# Editing an antibody against archaeal translation initiation factor 1A

Our target is translation initiation factor 1A from Archaea, a small protein that helps start protein synthesis. The site spans several strands, a neighbouring loop and the C-terminal tail, and our binder is an antibody Fv.

Target: MVMPGDGQLFGKVIKLVGGDNIIVKCTDGKVRTCRIRGKIKRRMWIRDNDLVLIAPWDFQSDKADIIWRYIAAHAEKIKQDGHLTGLEV

Starting binder: VH: EVQLQQSGAELVKPGASVKLSCTASGFSLEYLTVHWVKQRPEQGLEWIGRISTYFGSTKYDPKFQGKATITADTSSNSAYLQLSSLTSEDTAVYYCSRMVVRSDDDYWGQGTLVTVSA VL: DIQMTQSPSSLSASLGGKVTITCKASQDIYKYLAWYQHKPGKGPRLLIHYASSLQPGIPSRFSGSGSGRDYSFSISNLEPEDIATYYCLQGRPDYTFGGGTKLEIK

Folding the sequences together gives this model.
């Protein structure tokens, strides 16, 4: 099960919006405009309420890349282990 | 300017209920979490609970289940704390807060004094 | 259901000195812990988030450290304005404040 590295956060998808943008609430309590990272874009299918792994942009921290999507079983375990502090889902 | 503005002081009778408000200005509560905290001079700070407004979820410390009810209204950009069956133990200052232990993004309202007196 | 034990409950120290306050959790809290300063008549003030990350505008004489269940908070070069009560707050995922430490300066 993939876990966050340095600077990475869990997030929950709020909604998909135009221009391939995805609004995500993150475990630091912030809401970011995200896009699926280009080299993995075709391997991900993102829906509302999915748990994702995000990497905020260094120079524009209100934006991030989505770098992973969790299946429901993994998302539930991450929640039960207490790793979704700041997201409060 | 970012601000959480709380409703004014309350003087209430034992057995009654009171509803406190917390209104955000300069930002939206729609996707945020609002926490409520009780402060008594002799007993320190106690986390009451929180509401995640978009996801609609609430959570309470077990000591406040049945005592406290937290709601939110995104159209008025406000969160509320209702306290029921008031006793002298409920006399305290109550804070609303946008606190996240993992982030520097932290704001507190000014506090609302509730005094329960016969 | 995580309990937080904060020590000591009070302490007295000299100006220019150093103090250390500890919080111990009943379970691993993965650094999901913050340190707050509280003065009478004011709301709580966040000093440190994520166990060790200093808030903007807070002097570097405040510091935090720890992992797992064991966390420490220190103030060096104590100043008169540091008279306050200090709290840890854990957030895995249900929030719990420590019992507080009342700091006095002689």

All structures and outcomes here are computed, with binding effects predicted from modelled interfaces rather than measured. H: and L: mark the binder's heavy and light chains, and unprefixed residues belong to the target. Numbering is sequential along each chain, not by an antibody scheme.

Each trial is compared with the current lead, initially the starting design. Edits come in pairs, so we cannot separate their effects.

## H: Y to R at position 31, R to L at position 102

Our first trial scores far below the start. In CDR-H1, H:Y31 packs on I14 and V31 and hydrogen-bonds to K15, while H:R102 in CDR-H3 meets T85. The variant has no reliable pose, but arginine near K15 could be repelled.

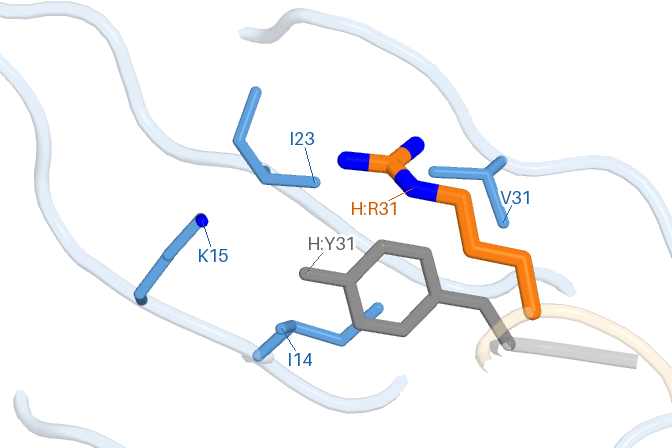
H: Y to R at position 31, overlaid on the earlier pose near I14, K15 and V31, with the old side chain gray, the new orange and the target blue. The close-ups each come from a single predicted structure, whose polar contacts are dashed; the text counts only contacts that most of the models share.

## H: S to V at position 103; L: Y to G at position 32

Predicted affinity is much lower. H:S103 hydrogen-bonds to the D28 backbone, and L:Y32 in CDR-L1 bonds to H83 and packs on H83 and T85. The new arrangement is uncertain, but both hydroxyls and a whole ring are gone.

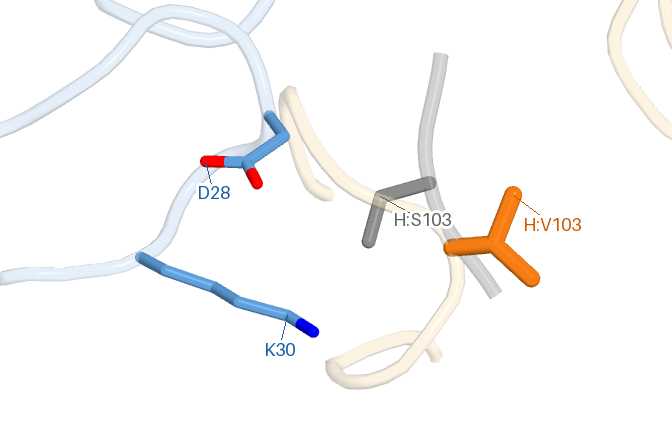
H: S to V at position 103, overlaid near D28 and K30.

## L: G to Q at position 91, Y to N at position 95

These CDR-L3 edits are predicted to be very harmful. L:G91 hydrogen-bonds to T85 through its backbone, and L:Y95 grazes T85 and E88. No clear pose emerges; perhaps the loop needs glycine's flexibility.

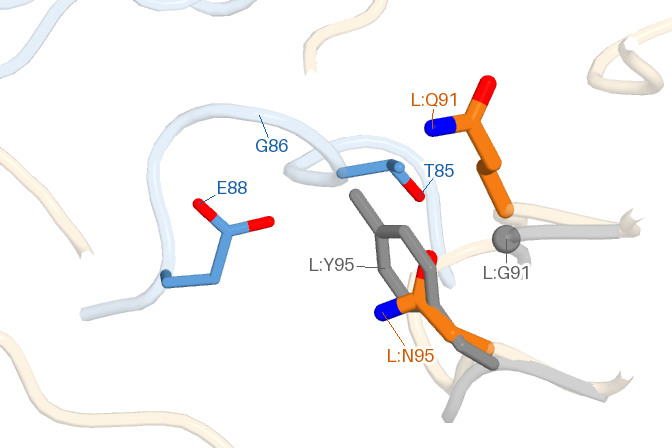
L: G to Q at position 91 and Y to N at position 95, overlaid near T85, G86 and E88.

## H: R to F at position 98; L: Y to P at position 30

This variant scores below the current lead. H:R98 only brushes G29, whereas L:Y30 rests on H83. We cannot place the variant confidently, though proline may remove that packing and constrain CDR-L1.

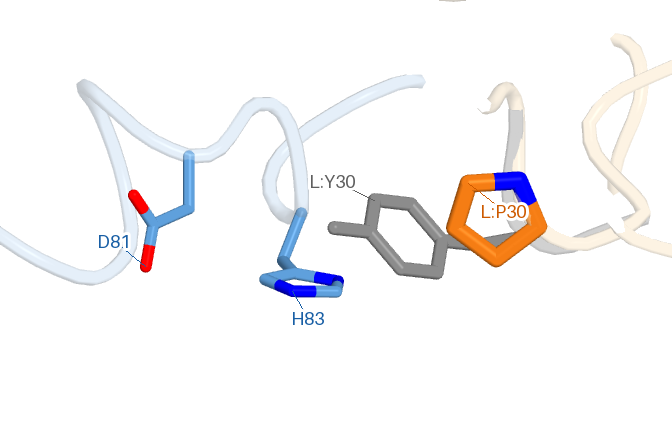
L: Y to P at position 30, overlaid near D81 and H83.

## H: V to N at position 100; L: Y to R at position 32

Here predicted affinity is far lower. H:V100 sits against D28 and G29, and L:Y32 holds H83. The pose is unresolved, but these more polar replacements may pack poorly.

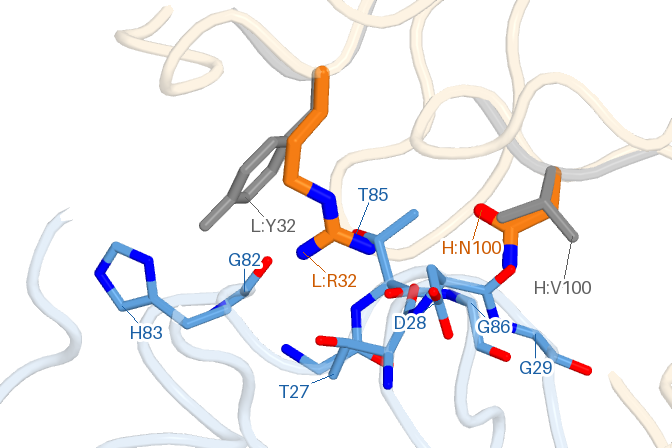
H: V to N at position 100 and L: Y to R at position 32, overlaid near D28, G29, H83 and T85.

## H: Y to K at position 31; L: G to N at position 91

The pair is predicted to be strongly harmful. With no dependable pose, we can only suspect familiar problems: positive charge replacing the ring near I14 and K15, and a side chain where glycine meets T85.

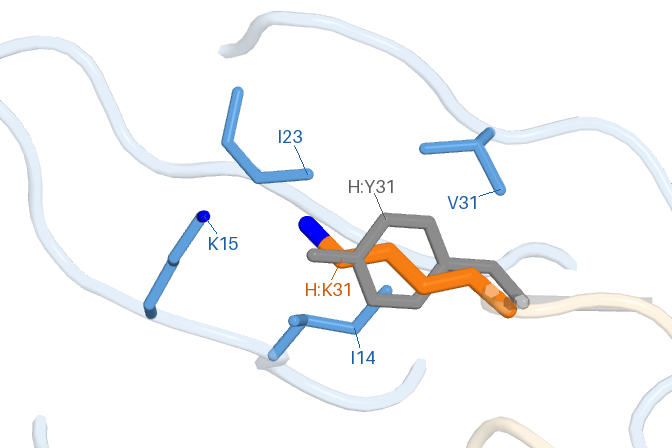
H: Y to K at position 31, overlaid near I14, K15 and V31.

## H: L to D at position 32, R to K at position 102

Predicted affinity is higher, and this becomes the current lead. H:L32 hardly reaches K25, but H:D32 forms a salt bridge with it. H:K102 packs on T27 instead of T85, and H:S57 picks up V89.

The new charge pair plausibly helps offset two losses: the H:T33 hydrogen bond to K25 and the H:D104 salt bridge with K30.

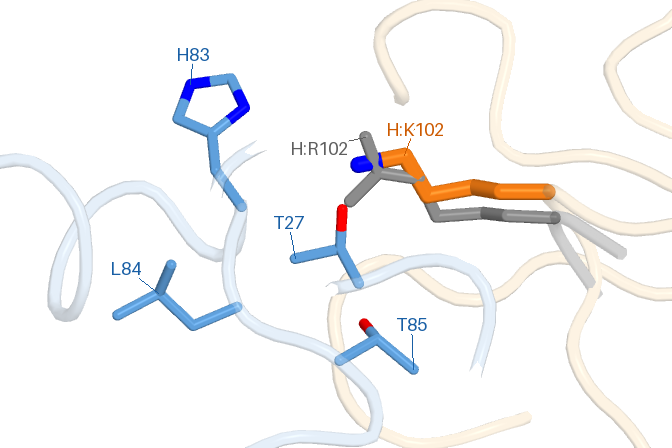
H: R to K at position 102, near T27, H83 and T85.

## H: Y to W at position 31, S to H at position 103

We now score far below the current lead. H:Y31 lies on I14, and H:S103 bonds to the D28 backbone. The larger rings may crowd these spots, although the modelled pose is unreliable.

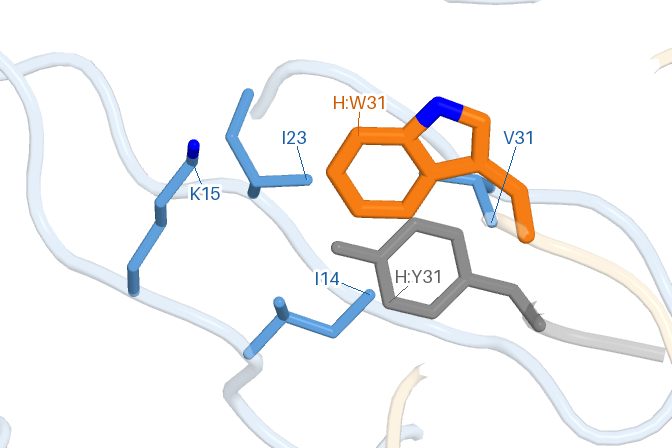
H: Y to W at position 31, near I14, K15 and V31.

## H: T to P at position 33; L: G to L at position 91

Predicted affinity is sharply lower. H:T33 now just skims G86, while L:G91 still bonds to T85. Both edits restrict the backbone, a possible explanation that the uncertain pose cannot confirm.

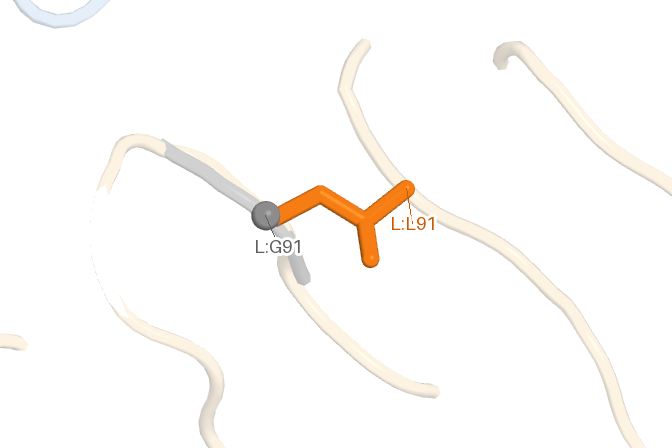
L: G to L at position 91, overlaid, with no target residue close enough to draw.

## H: S to Y at position 57, V to I at position 100

These edits are predicted to be very harmful. H:S57 in CDR-H2 packs on V89, and H:V100 on D28. No convincing pose appears, and the added bulk may not fit.

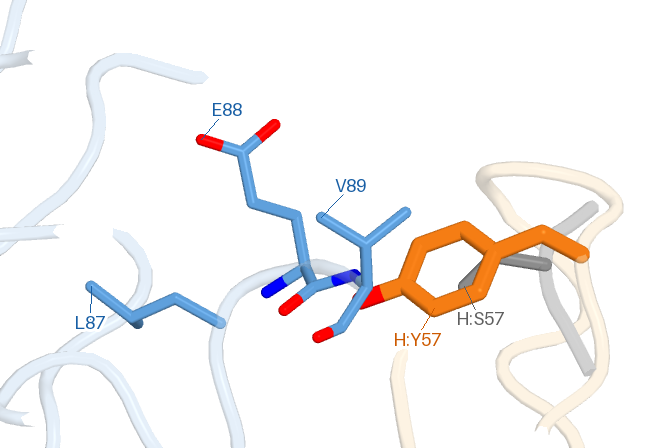
H: S to Y at position 57, overlaid near L87, E88 and V89.

## H: S to Q at position 103, D to I at position 105

This trial scores far below the current lead. H:D105 has only a glancing contact with K30. Glutamine can hydrogen-bond, but may be too long to copy serine's bond to D28; its placement remains unknown.

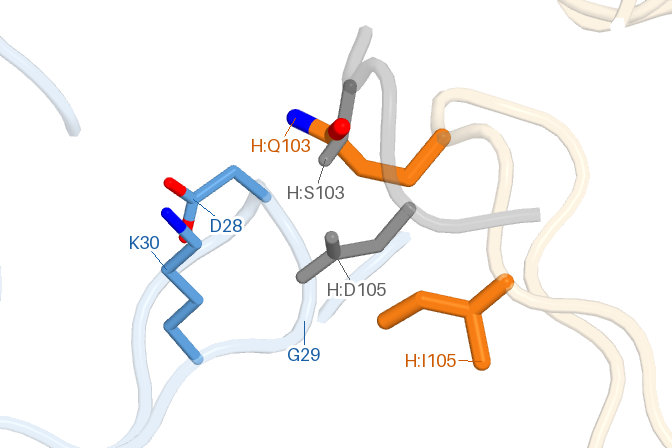
H: S to Q at position 103 and D to I at position 105, near D28, G29 and K30.

## H: K to R at position 102; L: R to Y at position 92

Predicted affinity is much lower, with no settled pose. The heavy edit restores the starting residue in place of a lysine touching T27. L:R92 bonds to the D81 backbone and packs on G82, which tyrosine may not reproduce.

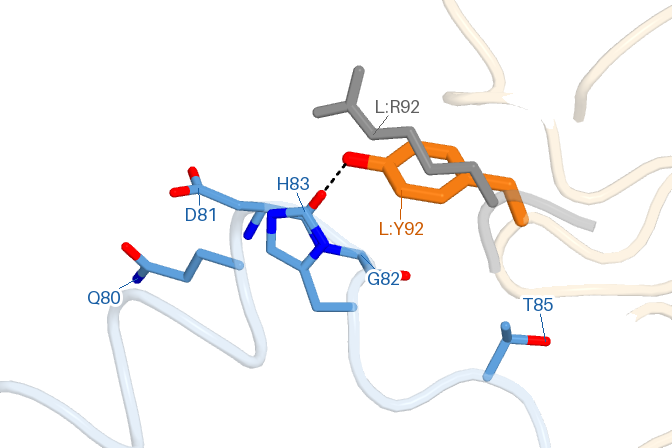
L: R to Y at position 92, near D81, G82 and H83.

## H: D to K at position 32; L: Y to Q at position 30

The combination is predicted to be highly harmful. Although the geometry is uncertain, reversing the charge should turn attraction to K25 into repulsion, and the ring against H83 disappears too.

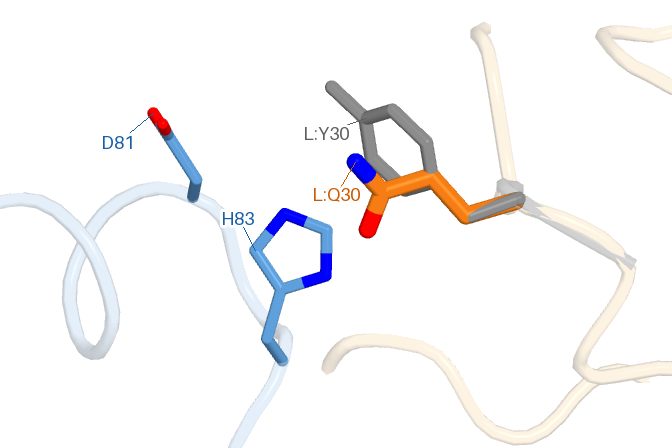
L: Y to Q at position 30, overlaid near D81 and H83.

## H: K to H at position 102, S to Y at position 103

Our variant scores far below the current lead and cannot be placed reliably. Two rings replace the flexible lysine on T27 and the small serine on D28, possibly crowding that loop.

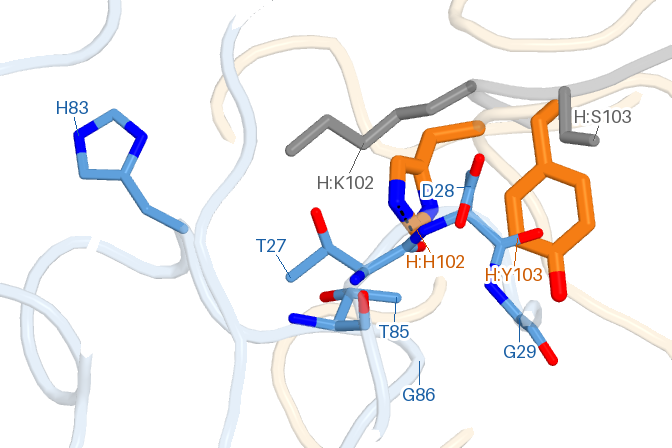
H: K to H at position 102 and S to Y at position 103, near T27, D28 and G29.

## H: Y to L at position 31, F to W at position 55

The pair is predicted to be helpful, and we carry both edits forward. H:L31 keeps tyrosine's I14 contact and backbone bond to K25, and adds V31. In CDR-H2, H:F55 touches K12 and L87, whereas H:W55 packs on K12, K25 and V89 and hydrogen-bonds to N49.

Leucine likely suits the hydrophobic patch, and tryptophan offers a broader ring with a hydrogen-bond donor. H:T33 regains its bond to K25, while H:D32 loses its salt bridge.

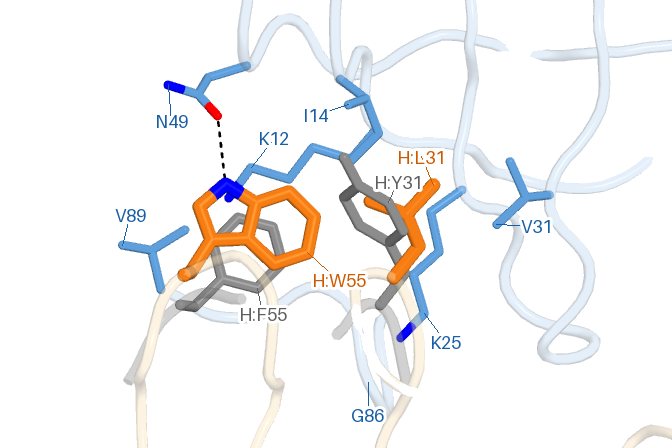
H: Y to L at position 31 and F to W at position 55, near K12, I14, K25, V31 and N49.

## H: D to N at position 32, K to W at position 102

Predicted affinity is far lower. H:D32 now only grazes K25 and G29, and H:K102 rests on T27. Lacking a trustworthy pose, we might suspect the lost charges or tryptophan's bulk.

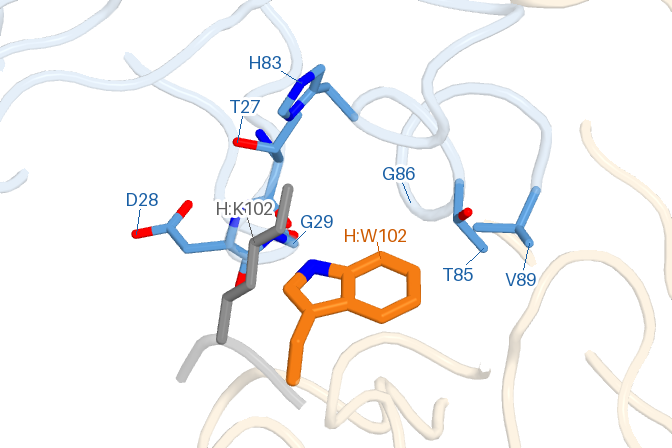
H: K to W at position 102, near T27, D28 and T85.

## H: R to A at position 50; L: D to P at position 94

This scores far above the current lead and replaces it. In CDR-H2, H:R50 has a salt bridge with E88, while H:A50 packs on V89. Neither residue at L:94 makes steady target contact.

H:S52 gains a bond to the V89 backbone, H:W55 packs on N49, and the H:D32 salt bridge returns. H:L31 loses V31, and both it and H:T33 lose their bonds to K25. Perhaps alanine makes room for the target's tail while proline steadies CDR-L3.

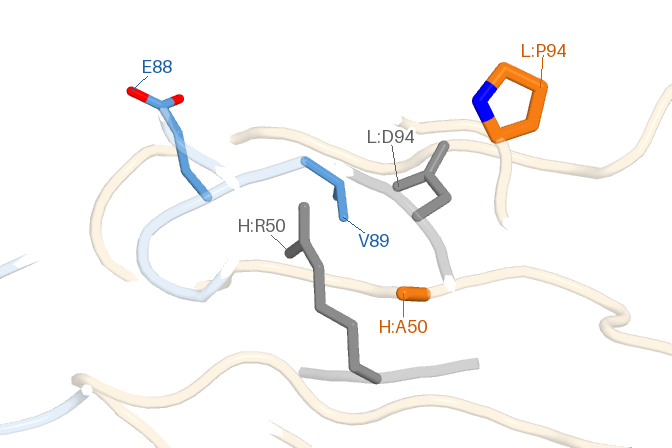
H: R to A at position 50 and L: D to P at position 94, with E88 and V89.

## H: W to K at position 55, S to I at position 103

The edits are predicted to be severely harmful, and the pose is indeterminate. H:W55 spans K12, I14, K25, N49, L87 and E88. Lysine would bring less surface and a positive charge near two target lysines, while isoleucine lacks serine's hydroxyl beside D28.

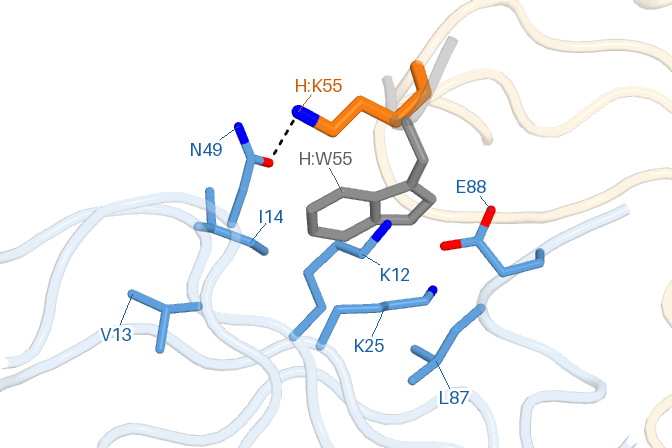
H: W to K at position 55, near K12, I14, K25 and N49.

## What this target wants

The best design carries H:L31, H:D32, H:A50, H:W55, H:K102 and L:P94. It scores far above the start, with a confidently predicted interface.

Final binder: VH: EVQLQQSGAELVKPGASVKLSCTASGFSLELDTVHWVKQRPEQGLEWIGAISTYWGSTKYDPKFQGKATITADTSSNSAYLQLSSLTSEDTAVYYCSRMVVKSDDDYWGQGTLVTVSA VL: DIQMTQSPSSLSASLGGKVTITCKASQDIYKYLAWYQHKPGKGPRLLIHYASSLQPGIPSRFSGSGSGRDYSFSISNLEPEDIATYYCLQGRPPYTFGGGTKLEIK

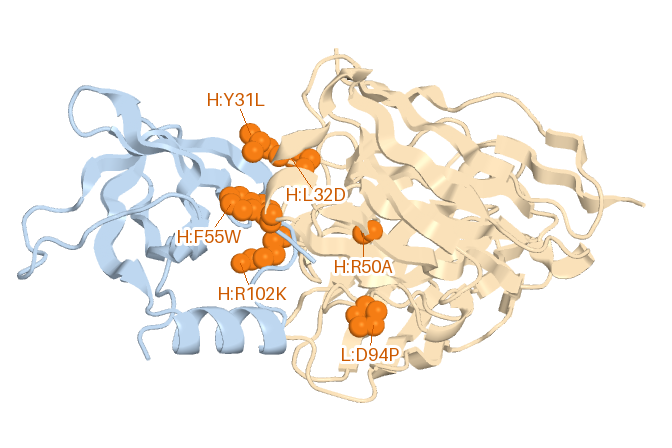
The final complex, with the target pale blue, the binder pale orange and changed side chains as orange spheres.

On the strands, the predictions favor hydrophobic H:L31 and aromatic H:Y54 against I14, a broad ring at H:55, and an acid at H:32 facing K25. At the D28 loop, they favor compact H:V100 and H:S103.

Along the tail, they favor small residues at H:50 and H:52 beside V89, tyrosines at L:30 and L:32 against H83, L:G91 and H:K102 at T85, and L:R92 at the D81 backbone.

They disfavor positive charge at H:31, H:32 or H:55, larger residues at H:103, and replacing L:G91. Because every edit is tested with a partner, these preferences remain inferences.